Target, the lactose-specific EIIA component of a bacterial phosphotransferase system: MNDQNTLNESEDQDPEMVSFGLIAQAGAARSMAFEALKAAKQGDFIHAEELLKQADSSILEAHHIQTSLLSKEARGEHTKVDVILVHAQDHLMTAILAKELIAEMVELYKKLDASA

Starting binder, a 93-residue miniprotein: SIIDIVFQLIVAVVRFYKRHKRYIDEAIEIVDDDGDDDGRVRRFLEDDKDEFDRTVERLLSALFSLMVRVARLSGIDVDDVFRELFRLLEEDS

The two are predicted to dock like this:
């Protein structure tokens, strides 16, 4: 009956699970963003936009993980922070930056194609 | 103009790279000095550095390719474009 509370029982003892979730979402977002750039360089802008949308979904999932941690902090439920969690956040920020810059590059490739 | 936008993106990526790479390198030096017993923290930081370097390299390579393509479509000498880019990067120093 109270199976949903299992996640709360591991919050203080499982920073590695949070960290690996963030790293996985960051990797997925980065991979899809670079595939979008590849598609845009070939002129396949429909596929590029689809891949950017998928990258955004991975970033959104990572934000949900972060928001959960922030909500717990606001309630006084402190998450144990270690070097791996910091490392995971660096991966996420790098992936977000790559996706944002690639999105701008896709728009530039569209402009070049329209000018041809 | 499109070429100016590409310059701005390259300058932004280089600035971001210099700042973030310094932080990662400093973190690795601290771990080496403090005696990371099993090398676990160093291995994570090395992986982070590798992924960061690879990501920036791919972004810069793509931006340089775009810059050359825009220059050729605009009738601008590619050598002049690289000279202007280098000037902008030195200003940011």

The site is a helical surface on the target. It has a nonpolar stretch that includes Phe34, Leu97, Ala98, Leu101, Ile102, Met105, Leu108 and Leu112, and a more polar area around Arg30, His87, Asp90 and His91. The binder lays its first two helices against it. All structures and binding effects here are computed rather than measured. Each mutant is compared with the baseline, the best binder so far.

The first mutant combines L59R and V70I, and its predicted affinity falls far below the baseline. The model cannot place it reliably on the target. The binder's Leu59 normally nestles among target Phe34, Ala98, Leu101 and Ile102, while its Val70 meets target Leu112. Burying a charge in that greasy pocket is probably costlier than slightly enlarging a valine.

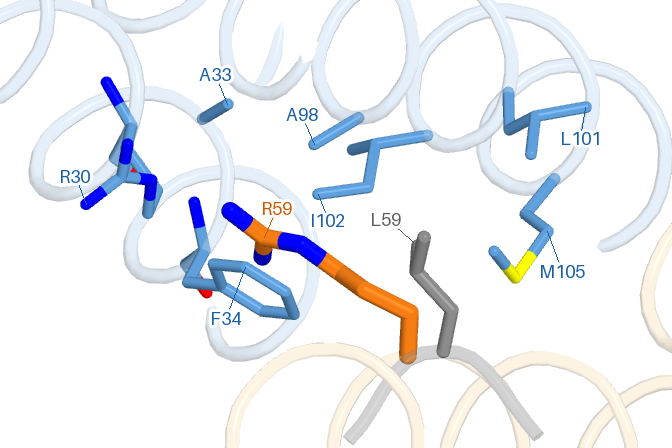
L59R laid onto the earlier design's pose, with the old side chain gray, the new one orange, and target residues including Phe34, Ala98, Leu101 and Ile102 blue. Throughout, dashed lines are the polar contacts of just the one model drawn; the text follows the consensus of the predictions, so the two can differ.

If F16M and L63A are tested together, they should come out level with the baseline, which stays. Methionine keeps the phenylalanine's contact with target Leu97, while alanine only grazes target Met105. New contacts elsewhere, including binder Leu9 with target Leu101, may compensate.

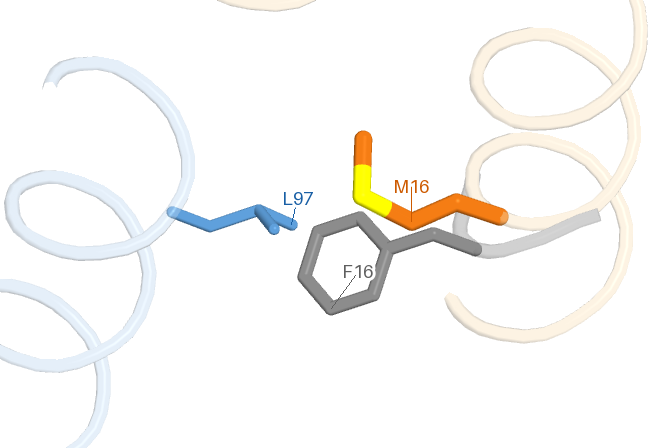
F16M beside target Leu97.

Carrying R58G and L66F, the binder is predicted to interact more weakly, and its placement is uncertain. Binder Arg58 had rested on target Phe34, and binder Leu66 on target Leu108 and Tyr109. Glycine removes a side chain and tends to destabilize helices, while phenylalanine may be too bulky. Either could be responsible.

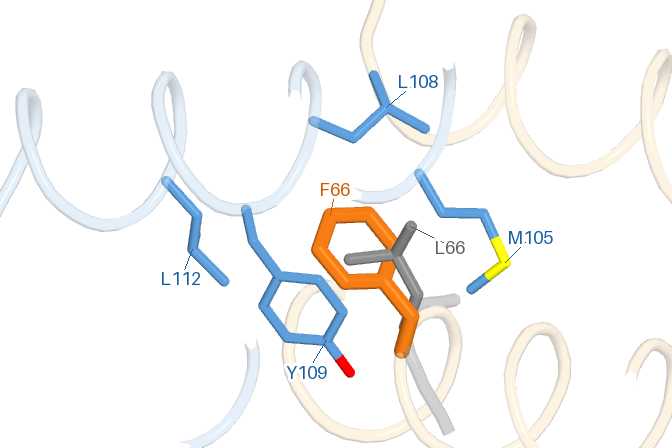
L66F with target Met105, Leu108, Tyr109 and Leu112.

After L59F and L73W, the binder is predicted to bind more loosely, with no dependable docking. Both replacements add large rings, one in the pocket by target Phe34 and one where leucine just brushed target Leu112. Being hydrophobic is apparently not enough.

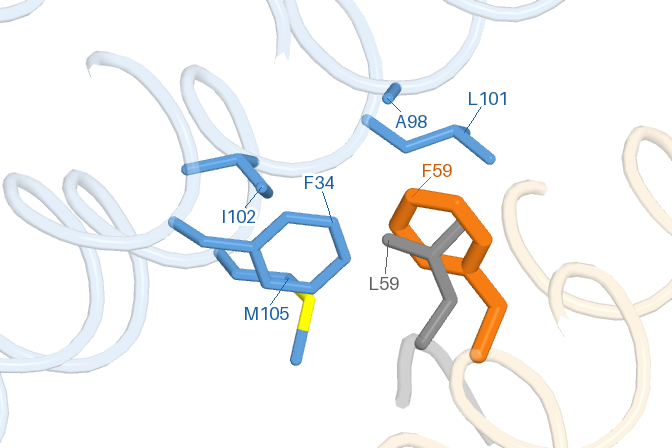
L59F among target Phe34, Ala98, Leu101, Ile102 and Met105.

For L59V with L66Y, predicted affinity is greatly diminished, and the arrangement of the complex is again unclear. Valine may underfill the pocket that leucine occupied, and tyrosine may crowd target Leu108 and Tyr109.

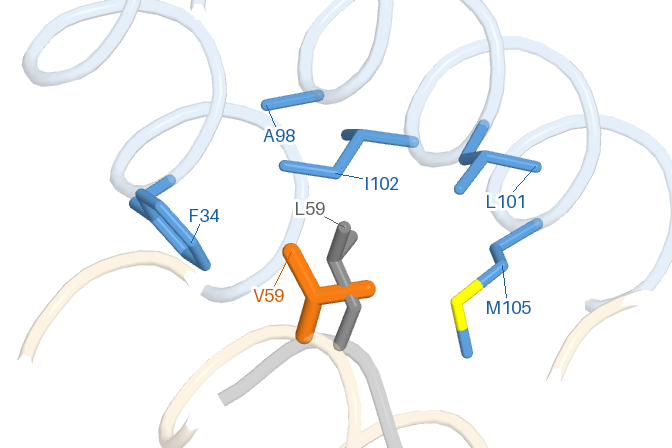
L59V among target Phe34, Ala98, Leu101, Ile102 and Met105.

V13A, tested alone, should come out far ahead, and it becomes the new baseline. Valine pressed against target Leu101, which alanine hardly reaches. Yet binder Asp47 gains contact with target His87, and binder Leu73 with target Leu112. Perhaps the smaller, helix-friendly residue lets the whole binder seat better.

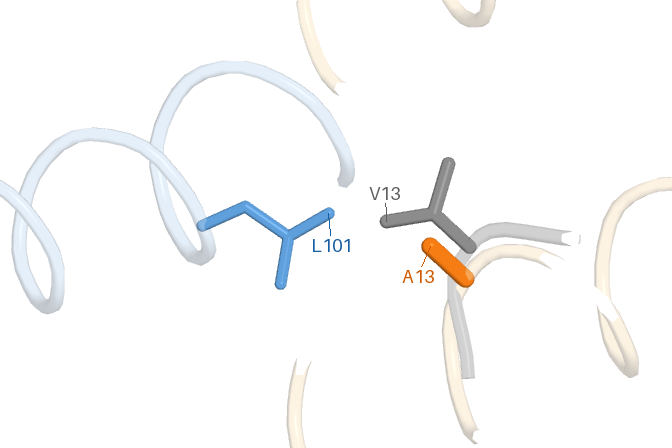
V13A next to target Leu101.

With R69L, the modelled interaction matches the baseline, so the replacement is not kept. Arginine lay against target Tyr109, whereas leucine only skims Tyr109 and Leu112. Extra hydrophobicity seems to buy little here.

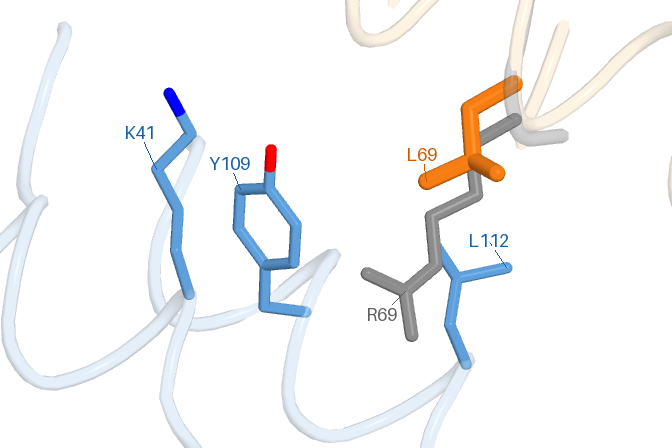
R69L with target Lys41, Tyr109 and Leu112.

After E51I and L66N, the binder is expected to bind much more loosely, and the model finds no convincing fit. Isoleucine cannot make the glutamate's salt bridge to target Arg30. Asparagine puts a polar amide where leucine met target Met105, Leu108 and Tyr109. The two effects cannot be separated.

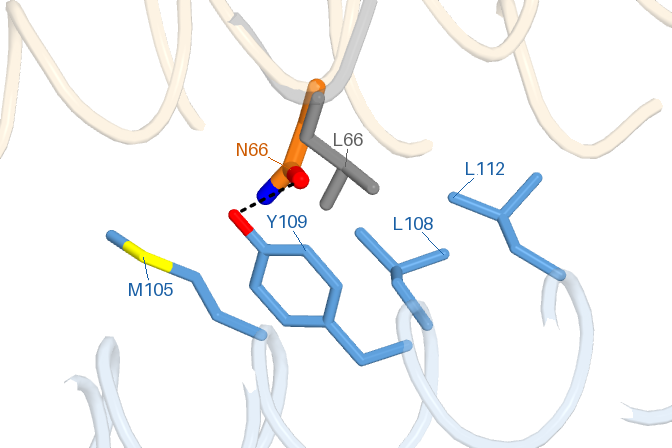
L66N with target Met105, Leu108, Tyr109 and Leu112.

For F16W with L73F, predicted affinity drops. Tryptophan keeps target Leu97 and adds Thr94, while phenylalanine keeps target Leu112 and adds Ser115. These broader contacts do not explain the loss.

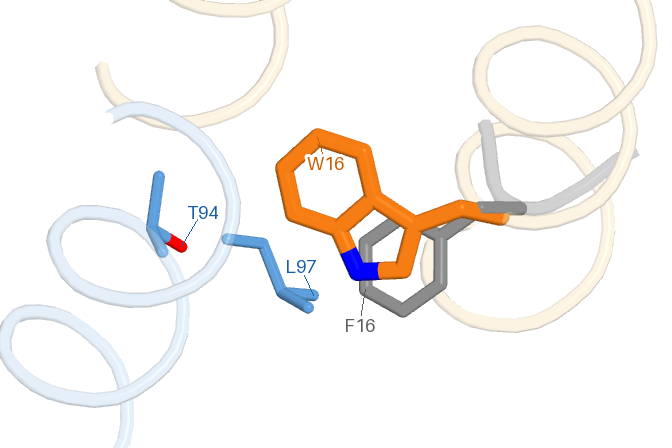
F16W beside target Thr94 and Leu97.

F52R and L59E together should land far behind the baseline, and their binding geometry is unresolved. Binder Phe52 had only lightly touched target Thr94 and Leu97. Glutamate at 59 would bring a charge into the nonpolar pocket, so it is the likelier culprit.

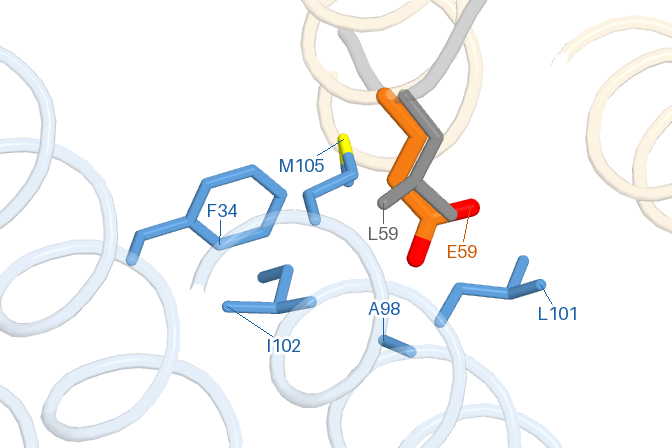
L59E among target Phe34, Ala98, Leu101, Ile102 and Met105.

Carrying H20N and F44Y, the binder is predicted to form a stronger interaction, and both join the baseline. Asparagine gives up the histidine's hydrogen bond to target Asp90, and tyrosine touches target Val83, Ile84 and His87 as phenylalanine did. A hydroxyl could suit this partly polar area, but the contacts offer no clear reason for the gain.

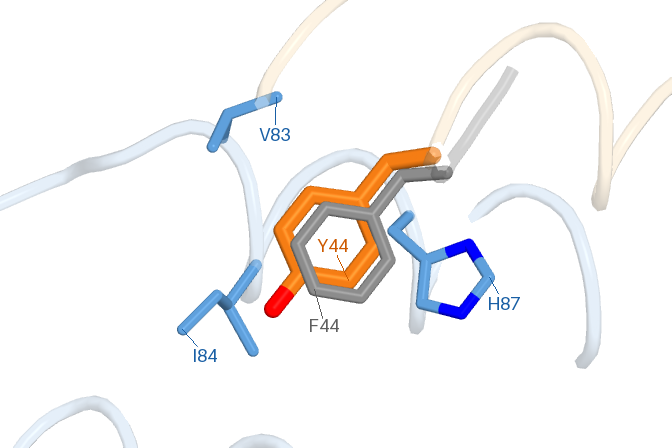
F44Y against target Val83, Ile84 and His87.

After R58Q and L66I, the binder is predicted to bind much more loosely. Glutamine keeps target Phe34 and adds a hydrogen bond to target Arg30. Isoleucine holds target Met105 and Tyr109 but loses Leu108. Despite new contacts elsewhere, this suggests that leucine's exact shape matters at binder position 66.

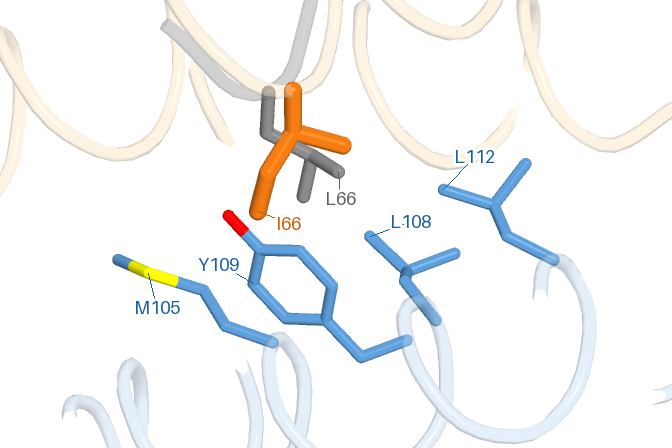
L66I with target Met105, Leu108, Tyr109 and Leu112.

For D47P with L66K, predicted affinity falls sharply, leaving no trustworthy model of the complex. Binder Asp47 had touched target His87 and hydrogen-bonded to His91. Proline can disrupt the helix there, and lysine brings a charge to the patch around target Leu108, so both are suspects.

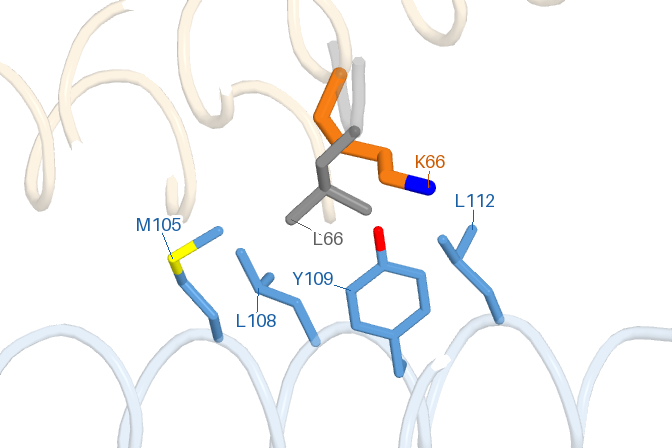
L66K with target Met105, Leu108, Tyr109 and Leu112.

If D48N and A62G are tested, they should trail the baseline. Asparagine relieves a like-charge pairing with target Asp90 and hydrogen-bonds to it, but loses the hydrogen bond to target His87. Glycine gives up alanine's firm contact with target Met105 and may loosen the helix, perhaps outweighing any electrostatic benefit.

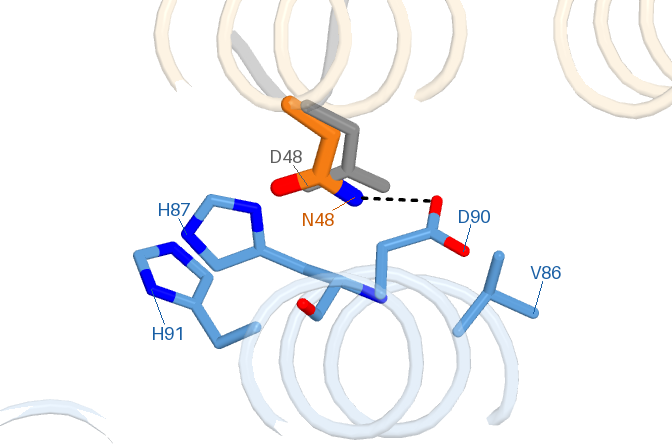
D48N with target Val86, His87, Asp90 and His91.

Carrying I2M and E51V, the binder has a stronger predicted interaction, and this mutant becomes the baseline. The longer methionine settles onto target Leu108, Lys111 and Leu112, which isoleucine scarcely reached. Valine keeps target His91 but gives up the salt bridge to target Arg30. That bridge appears dispensable, though neither replacement can claim the gain alone.

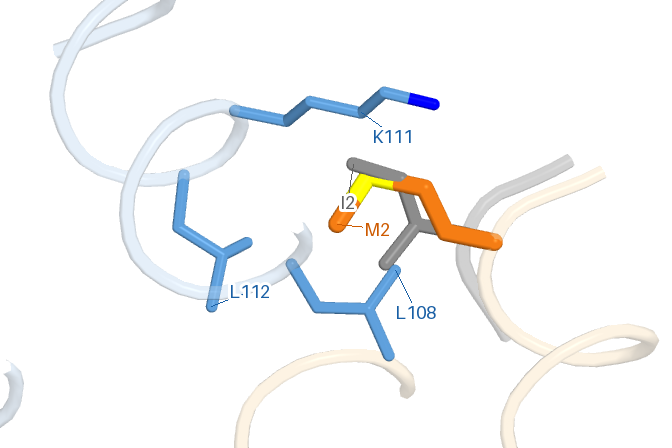
I2M with target Leu108, Lys111 and Leu112.

After L63V, the binder is expected to bind far more loosely. Both residues touch target Met105, so the contacts do not account for it. Alanine was tolerated here in an earlier double mutant, which argues against size alone. Valine's branching close to the backbone may fit this helical position poorly.

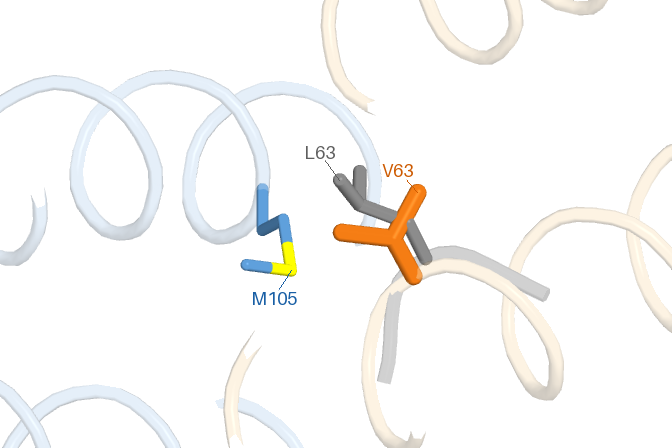
L63V beside target Met105.

For A12R with A62E, predicted affinity improves, and both are carried forward. Binder Ala12 had no steady contact, but arginine forms a salt bridge with target Glu100 and lies along Leu101. Glutamate trades alanine's contact with target Met105 for Leu37 and a salt bridge to Lys41. Both plausibly help by reaching opposite charges beside the nonpolar stretch.

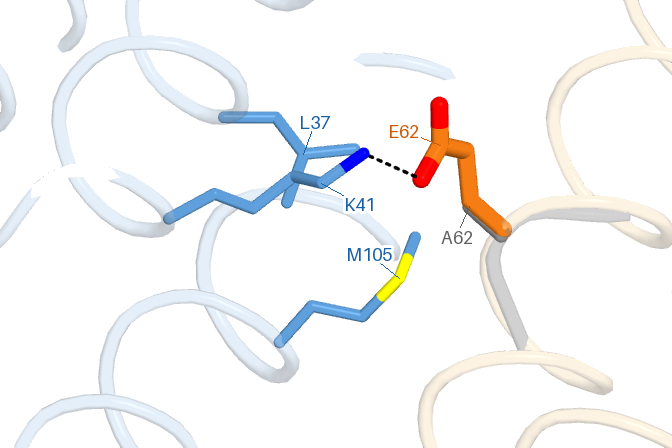
A62E with target Leu37, Lys41 and Met105.

I5Q should come out even with the baseline, and it is not adopted. Glutamine keeps isoleucine's contact with target Leu108 and adds a hydrogen bond to Lys111, while binder Leu45 loses touch with target Val83. Position 5 seems to tolerate a polar side chain.

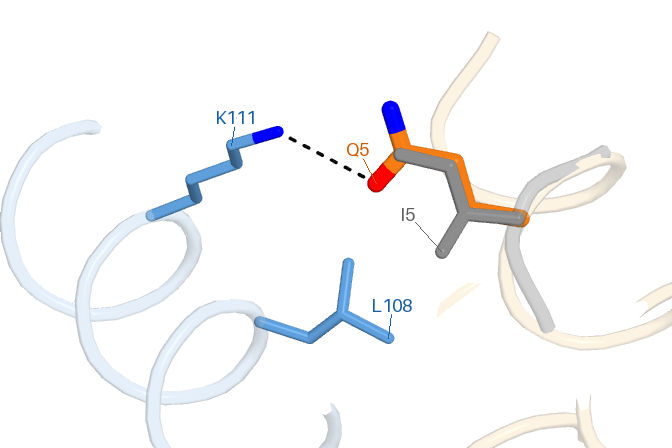
I5Q with target Leu108 and Lys111.

Carrying I5Q and D36P, the binder is also expected to match the baseline, which stands. Glutamine again meets target Leu108, this time without the hydrogen bond. Binder position 36 lies in a loop, where neither aspartate nor proline makes steady contact with the target.

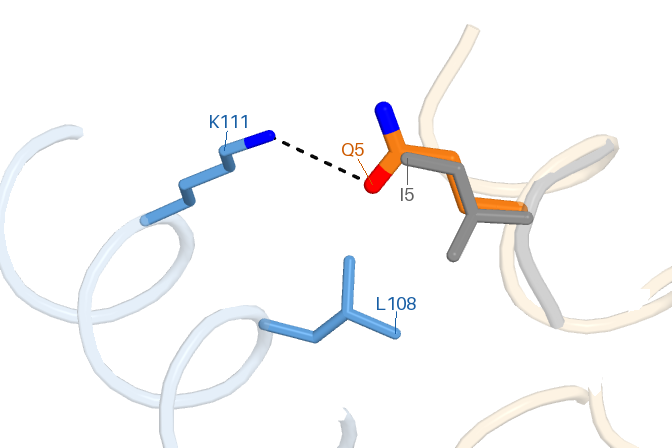
I5Q, from the double mutant, with target Leu108 and Lys111.

The best design carries I2M, A12R, V13A, H20N, F44Y, E51V and A62E. It is predicted to bind far better than the start, with a confidently modelled interface: SMIDIVFQLIVRAVRFYKRNKRYIDEAIEIVDDDGDDDGRVRRYLEDDKDVFDRTVERLLSELFSLMVRVARLSGIDVDDVFRELFRLLEEDS

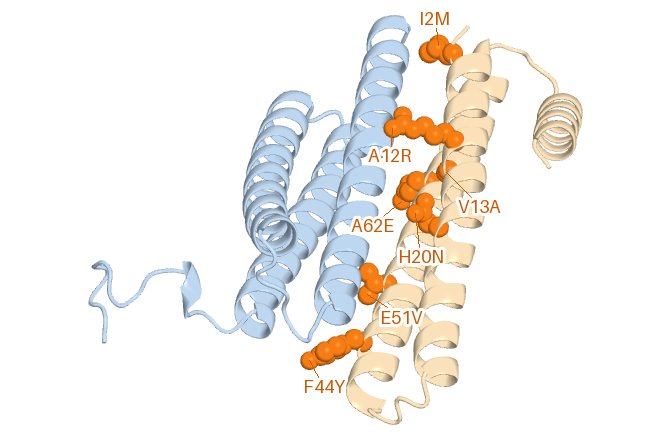
The whole final complex, with the target pale blue, the binder pale orange, and side chains that differ from the start as orange spheres.

The predictions favor a binder anchored by leucines: Leu59 in the pocket around target Phe34, Ala98, Leu101 and Ile102, and Leu66 against target Met105, Leu108 and Tyr109. Every mutant altering either fared worse, although each carried a second replacement. They also favor keeping binder Leu63 at target Met105 and a small alanine at binder position 13, facing target Leu101.

Around that core, the model prefers binder Arg12 and Glu62 paired with target Glu100 and Lys41. It also favors binder Met2 reaching target Leu112, Tyr44 by target Ile84 and His87, and Val51 by target His91. All of these arrived in double mutants, so their individual worth is uncertain. Binder positions 5, 36 and 69 look more forgiving.

The changes to avoid, on these predictions, are polar, charged, aromatic or differently branched side chains at binder positions 59 and 66, valine at 63, and probably glycine or proline within the second helix. Larger rings at 16 and 73 also look unpromising, since added contact does not guarantee a better fit.